An arginine on a strand of LptE, the LPS-assembly lipoprotein from Hahella, offers a binder both a positive charge and an accessible backbone. The site around it spans strands, loops and helices, mixing acidic and nonpolar side chains.

Target sequence: MSKHKNAVWMGVLVSASIVSGCGFHLRGQVDLPDNLKQMALSCPQESSRDLCLNLKKSLEQAGIQILDSTDDAAVLSINDVKDQRRAVSIGNDAGVAEYEVTRSVKFSFTDAEGNPVIADGKTSQFQSYRFDETSVLGKDKEEEQIRKELNQLLAQDILNRVAVSASRL

Starting minibinder, 86 residues: GVEIFKEYVKYLEDKYKEKTKNASEKDAKYWRNLMKQDIEIAKFRVEHAYKYYEEEGPEKYKELLKEQKELIEEMEKILEELKKLD

All structures and binding effects here are model predictions, not experimental observations.

The arginine is target R85. Binder helix 2 runs across it and the neighbouring strands, while helix 1 meets the target from E133 to D140. Each trial mutates the working design, the best binder so far, and is judged against it.

## Trial 1: L34N

Binder L34, in helix 2, rests on target D83 and has a backbone hydrogen bond with R85. With asparagine, computed binding is essentially unchanged, and the mutation is not kept. N34 loses the packing but adds a hydrogen bond to R85, perhaps an even exchange.

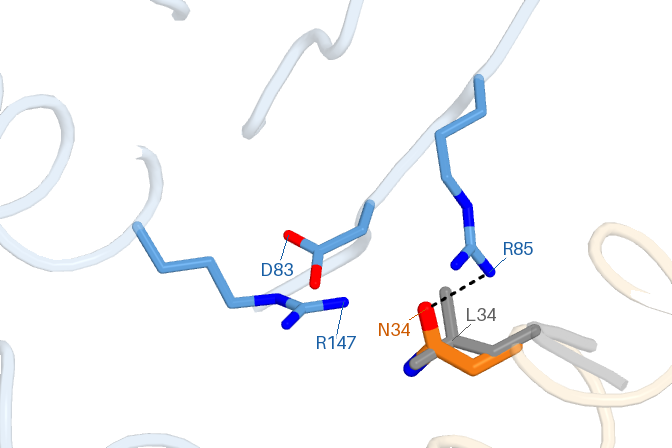
L34N near target D83, R85 and R147, with the old side chain gray, the new one orange and target residues blue. Dashes in these pictures mark polar contacts in a single prediction; some don't hold up in repeat predictions, and the text doesn't count them.

## Trial 2: Y11F and R45F

Y11 in helix 1 packs against and hydrogen-bonds to target D140; R45 in helix 2 hydrogen-bonds to target Y99. The pair is predicted to improve binding and enters the working design. Both hydrogen bonds go, but F11 still touches D140, and F45 meets target G95, A97 and F131. Covering this nonpolar patch is a plausible gain, though neither mutation is tested alone.

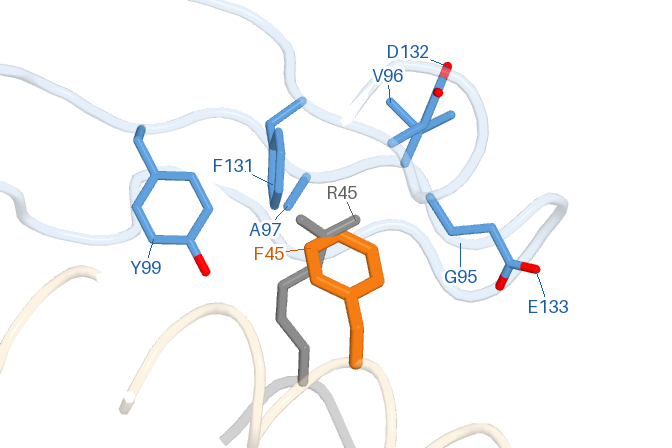
R45F beside target G95, A97, Y99 and F131.

## Trial 3: E7Y and N33W

E7 in helix 1 lies against target L137, and N33 in helix 2 hydrogen-bonds to the target's D83 backbone. The mutations are expected neither to help nor to hurt, and are dropped. Y7 only grazes L137, while W33 keeps the backbone bond and reaches target K82. The extra bulk seems to offer little net benefit.

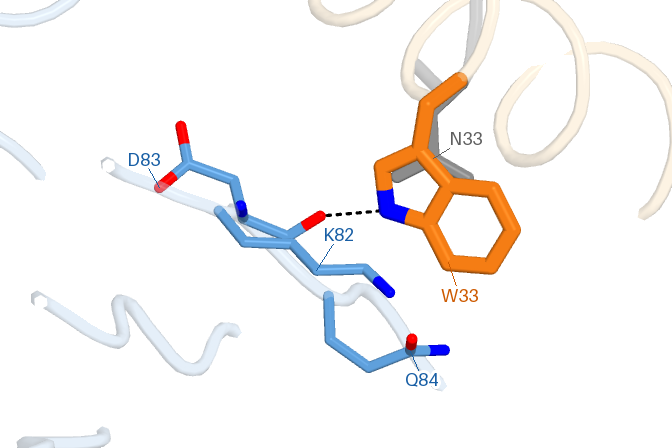
N33W with target K82, D83 and Q84.

## Trial 4: Y8K and F45M

Y8 in helix 1 covers target V136 and L137, while binder F45 sits on G95, A97 and F131. Computed binding goes down sharply, so both rings stay. K8 loses L137, M45 touches target V96 and F131, and the salt bridge from binder D38 to target K139 disappears. Poorer nonpolar coverage at either position could be responsible.

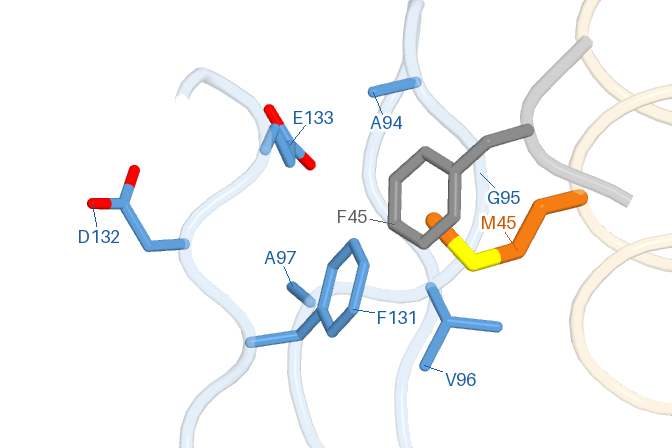
F45M among target G95, V96, A97 and F131.

## Trial 5: K15E and L34V

K15 in helix 1 forms a salt bridge with target D140, and binder L34 contacts D83. By the model, this variant is far less likely to bind, and it is discarded. It cannot be placed reliably on the target, so no new contacts explain the result. Repulsion between E15 and D140 is plausible, as is a cost from valine's low helix propensity.

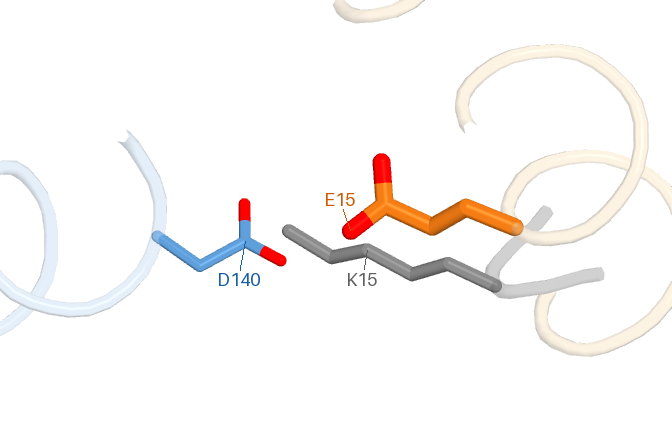
K15E and target D140.

## Trial 6: L34F and F45L

Binder L34 touches target D83, and F45 touches G95, A97 and F131. Swapping their residue types leaves computed binding about level, and the working design stands. F34 extends to target R85 and R147, whereas L45 keeps G95 and F131 but loses A97. A gain may offset a loss, or both changes may be neutral.

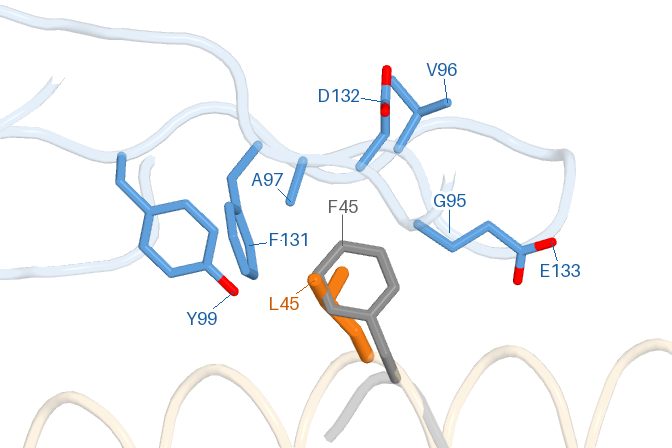
F45L next to target G95, A97 and F131.

## Trial 7: D27N and F45L

D27 in helix 2 nestles against target Q45 and E46, hydrogen-bonding to the E46 and S47 backbone and the S47 side chain. Binder F45 occupies the F131 patch. Together the mutations are predicted to impair binding severely and are rejected. N27 has only a hydrogen bond to E46, and L45 touches only F131. Since F45L is tolerated alongside L34F, suspicion falls on D27N: a carboxylate suits a cluster of hydrogen-bond donors better than an amide does.

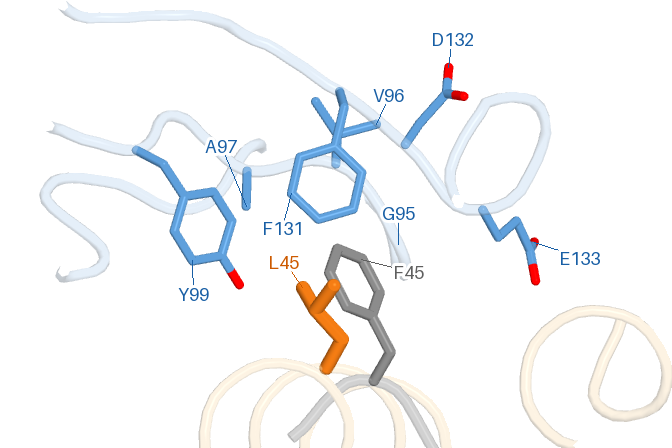
F45L with target A97, Y99 and F131.

## Trial 8: H48R

H48, further along helix 2, has no persistent target contact in the working design. Arginine is predicted to boost binding and is carried forward. R48 hydrogen-bonds to the backbone of target G91 and N92, probably because its longer side chain reaches loop carbonyls that histidine cannot.

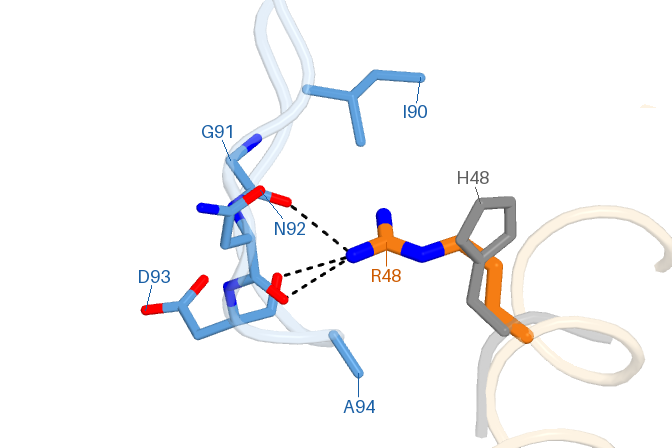
H48R beside target I90, G91, N92 and D93.

## Trial 9: I41V

I41 in helix 2 presses against target Y99 and F131. Shortening it is expected to hurt binding, so isoleucine remains. V41 has the same partners, leaving the result unexplained by contacts alone; it may fill the space less snugly.

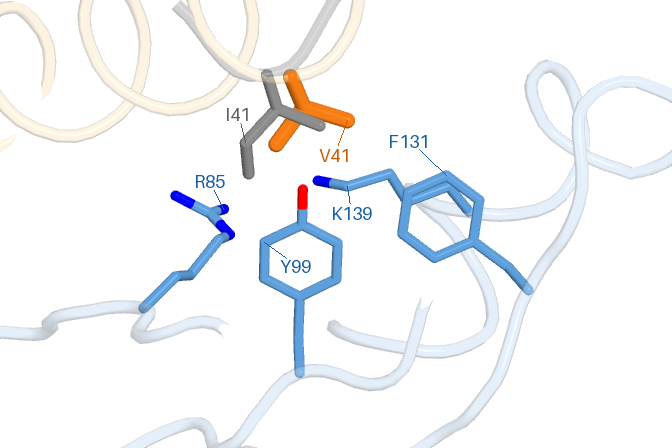
I41V among target R85, Y99, F131 and K139.

## Trial 10: Y8S

The ring of binder Y8 lies over target V136 and L137. Serine is predicted to diminish binding greatly and is not adopted. S8 merely brushes target S135, V136 and L137, and binder F11 loses its contact with D140. Removing the ring probably loosens helix 1 beyond the mutated position.

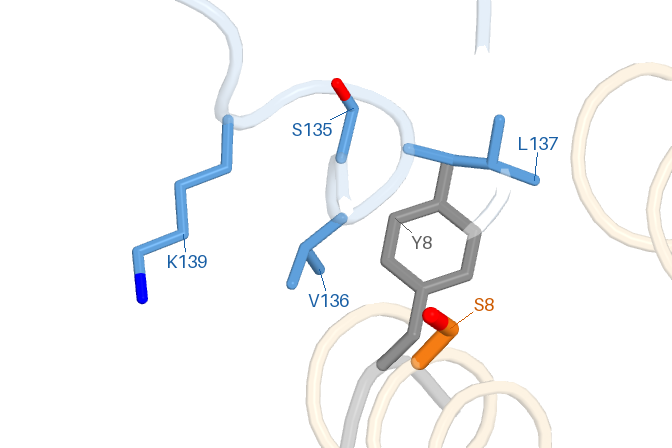
Y8S near target S135, V136 and L137.

## Trial 11: F11S

Binder F11 leans on target D140. Computed binding goes down steeply with serine, and F11 is retained. S11 makes no lasting target contact, and binder N33 loses its bond to the D83 backbone. Although D140 is charged, this position appears to need a side chain large enough to pack against it.

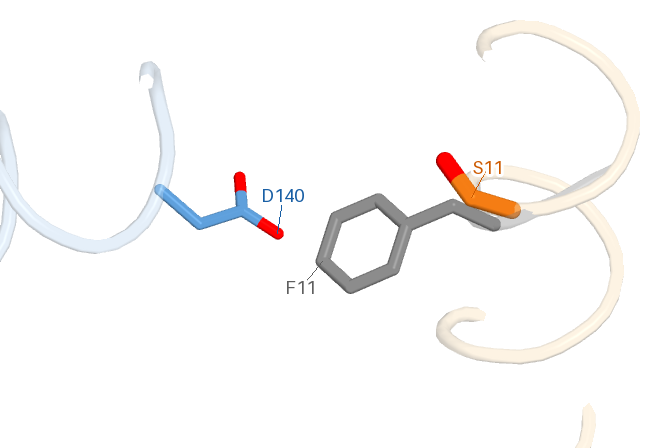
F11S and target D140.

## Trial 12: K26D and D27E

K26 in helix 2 touches target Q45 and hydrogen-bonds to the N79 backbone, while binder D27 bonds to E46 and S47. The double mutant is much less likely to bind, by the model, and is set aside. D26 hardly reaches Q45, and E27 sits against the like-charged E46 without the former hydrogen bonds. Glutamate may be too long for that geometry, and added negative charge at position 26 may also contribute.

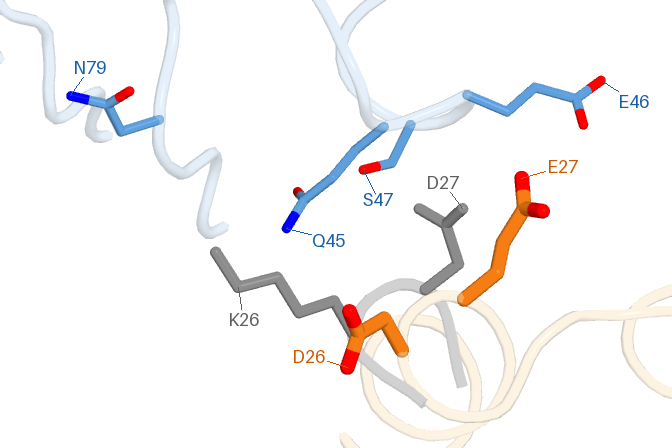
K26D and D27E with target Q45, E46, S47 and N79.

## Trial 13: Y8R

Binder Y8 spans target V136 and L137. Arginine here is predicted to impair binding, and tyrosine stays. R8 holds only V136, and binder D38 loses its salt bridge to target K139, as in the lysine variant. A cation seems poorly suited to a nonpolar surface near K139.

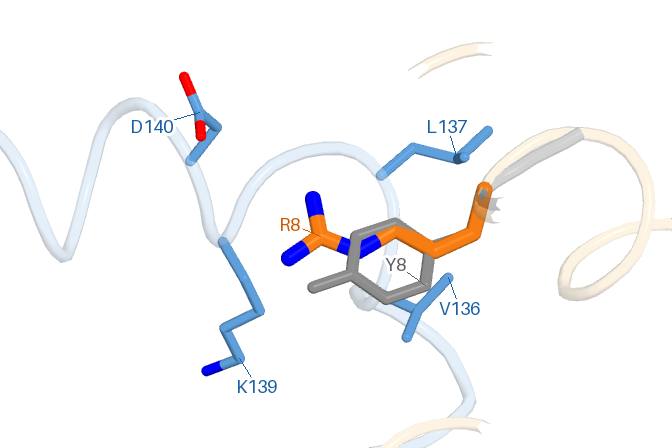
Y8R beside target V136, L137 and K139.

## Trial 14: F45W

In the working design, F45 contacts target A97, Y99 and F131. Computed binding goes up with tryptophan, which is kept. W45 packs against target I90, G95, A97, F131 and E133 and hydrogen-bonds to Y99. The indole likely combines broad coverage with a hydrogen-bond donor, which the original arginine also supplies.

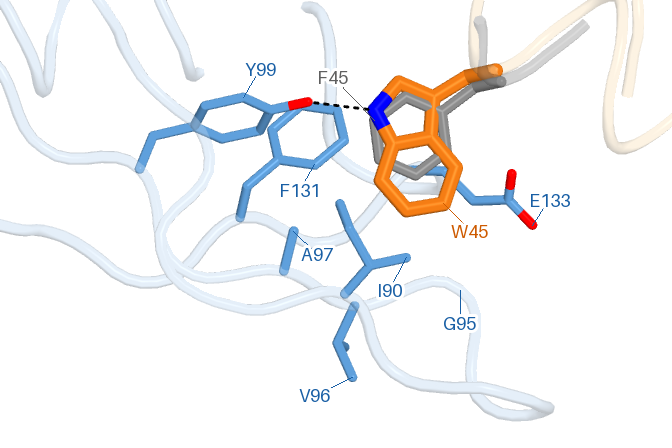
F45W among target I90, G95, A97, Y99, F131 and E133.

## Trial 15: Y8M

Methionine replaces binder Y8 over target V136 and L137. The mutation is expected to hurt binding considerably and is dropped. M8 touches target V136 and K139 but misses L137, while binder W45 loses I90. Hydrophobicity alone appears insufficient; the ring's breadth may be what bridges V136 and L137.

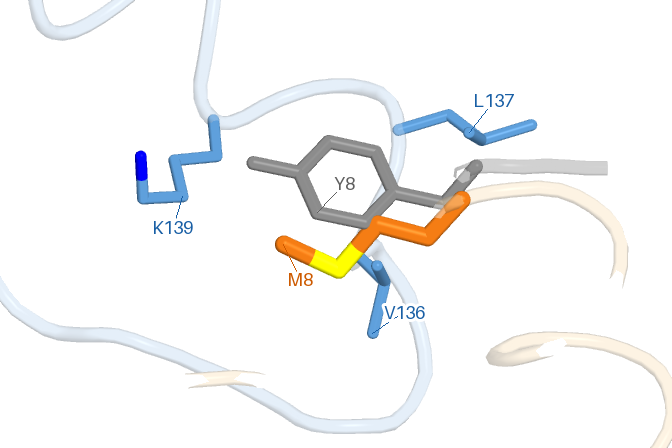
Y8M with target V136, L137 and K139.

## Trial 16: Y30R

Y30 in helix 2 fits against target S47, V81 and D83 and hydrogen-bonds to D83 and R103. By the model, arginine makes the design far less likely to bind, so Y30 remains. No dependable arrangement of the complex emerges. Target R103 may repel the new charge, but there are no contacts to confirm this.

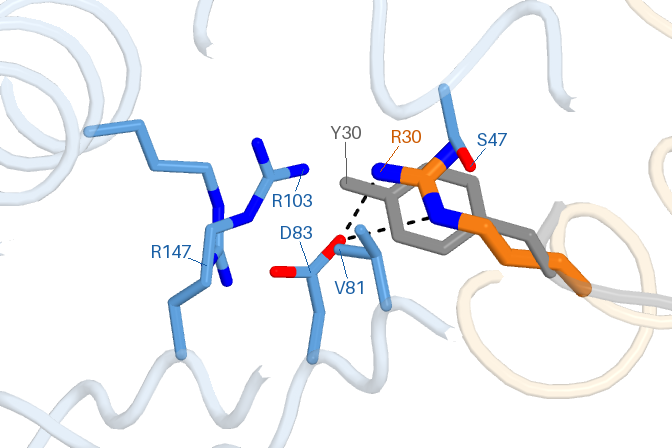
Y30R near target S47, V81, D83 and R103.

## Trial 17: F5Y and R48L

F5 in helix 1 touches target E133 and V136, and binder R48 bonds to the G91 and N92 backbone. The pair is predicted to diminish binding markedly and is rejected. The binder shifts on the target; Y5 keeps the same partners, but L48 finds no stable one. Losing the loop hydrogen bonds is a likely cause, although the added hydroxyl cannot be excluded.

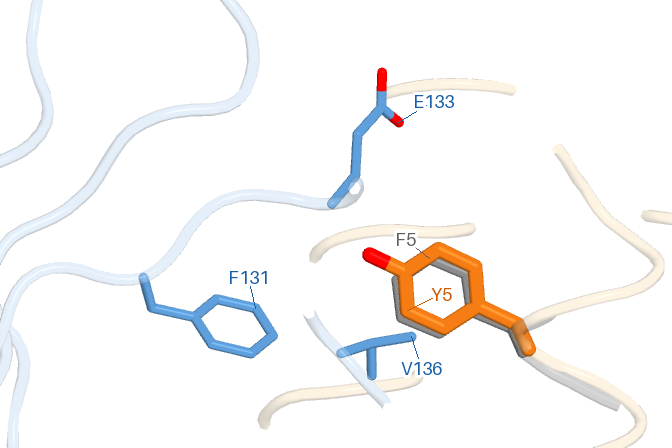
F5Y beside target F131, E133 and V136.

## Trial 18: Y30W and I41V

Binder Y30 hydrogen-bonds to target D83 and R103, and I41 now rests on target Y99 and K139. Computed binding goes down substantially, and neither mutation is kept. W30 trades those bonds for one to the target's V81 backbone, while V41 retains its partners. I41V is already unfavorable alone in trial 9, and losing the tyrosine hydroxyl probably adds to the cost.

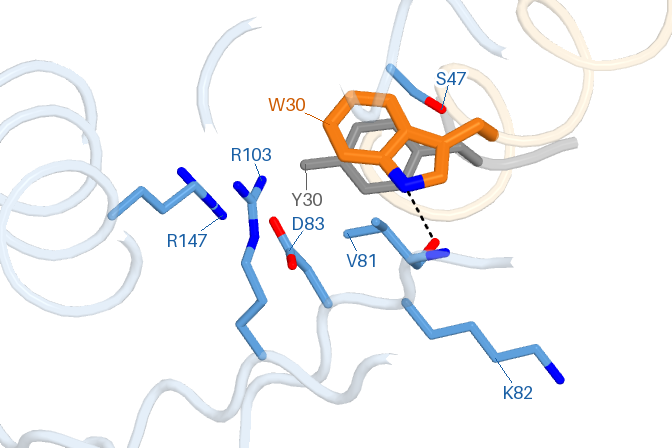
Y30W with target S47, V81, D83 and R103.

## The resulting design

The best design overall carries Y11F, R45W (by way of phenylalanine) and H48R. By the model, it is far more likely to bind than the starting design.

Final sequence: GVEIFKEYVKFLEDKYKEKTKNASEKDAKYWRNLMKQDIEIAKFWVERAYKYYEEEGPEKYKELLKEQKELIEEMEKILEELKKLD

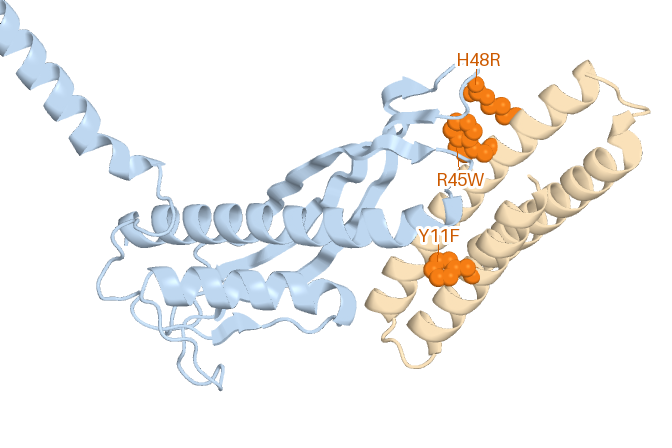
The whole final complex, with the target pale blue, the binder pale orange and side chains that differ from the start as orange spheres.

On binder helix 1, the predictions favor aromatic rings: tyrosine at position 8 across target V136 and L137, and phenylalanine at 11 against D140. Lysine at 15 supplies a salt bridge to D140, though its contribution is not isolated.

On helix 2, they favor aspartate at 27 for the target's E46 and S47 backbone, tyrosine at 30 between D83 and R103, and isoleucine at 41 against Y99. The clearest individual gains come from tryptophan at 45 on the F131 patch and arginine at 48 reaching the G91 and N92 backbone. Binder Q37 and D38 engage target R85 but are untested, while positions 7, 33 and 34 appear to tolerate some substitutions.

The predictions disfavor small, flexible or charged replacements at binder position 8, serine at 11, arginine at 30 and valine at 41. Paired mutations also caution against an acid facing target D140, and against even conservative changes that disturb the hydrogen bonds of binder D27 or Y30.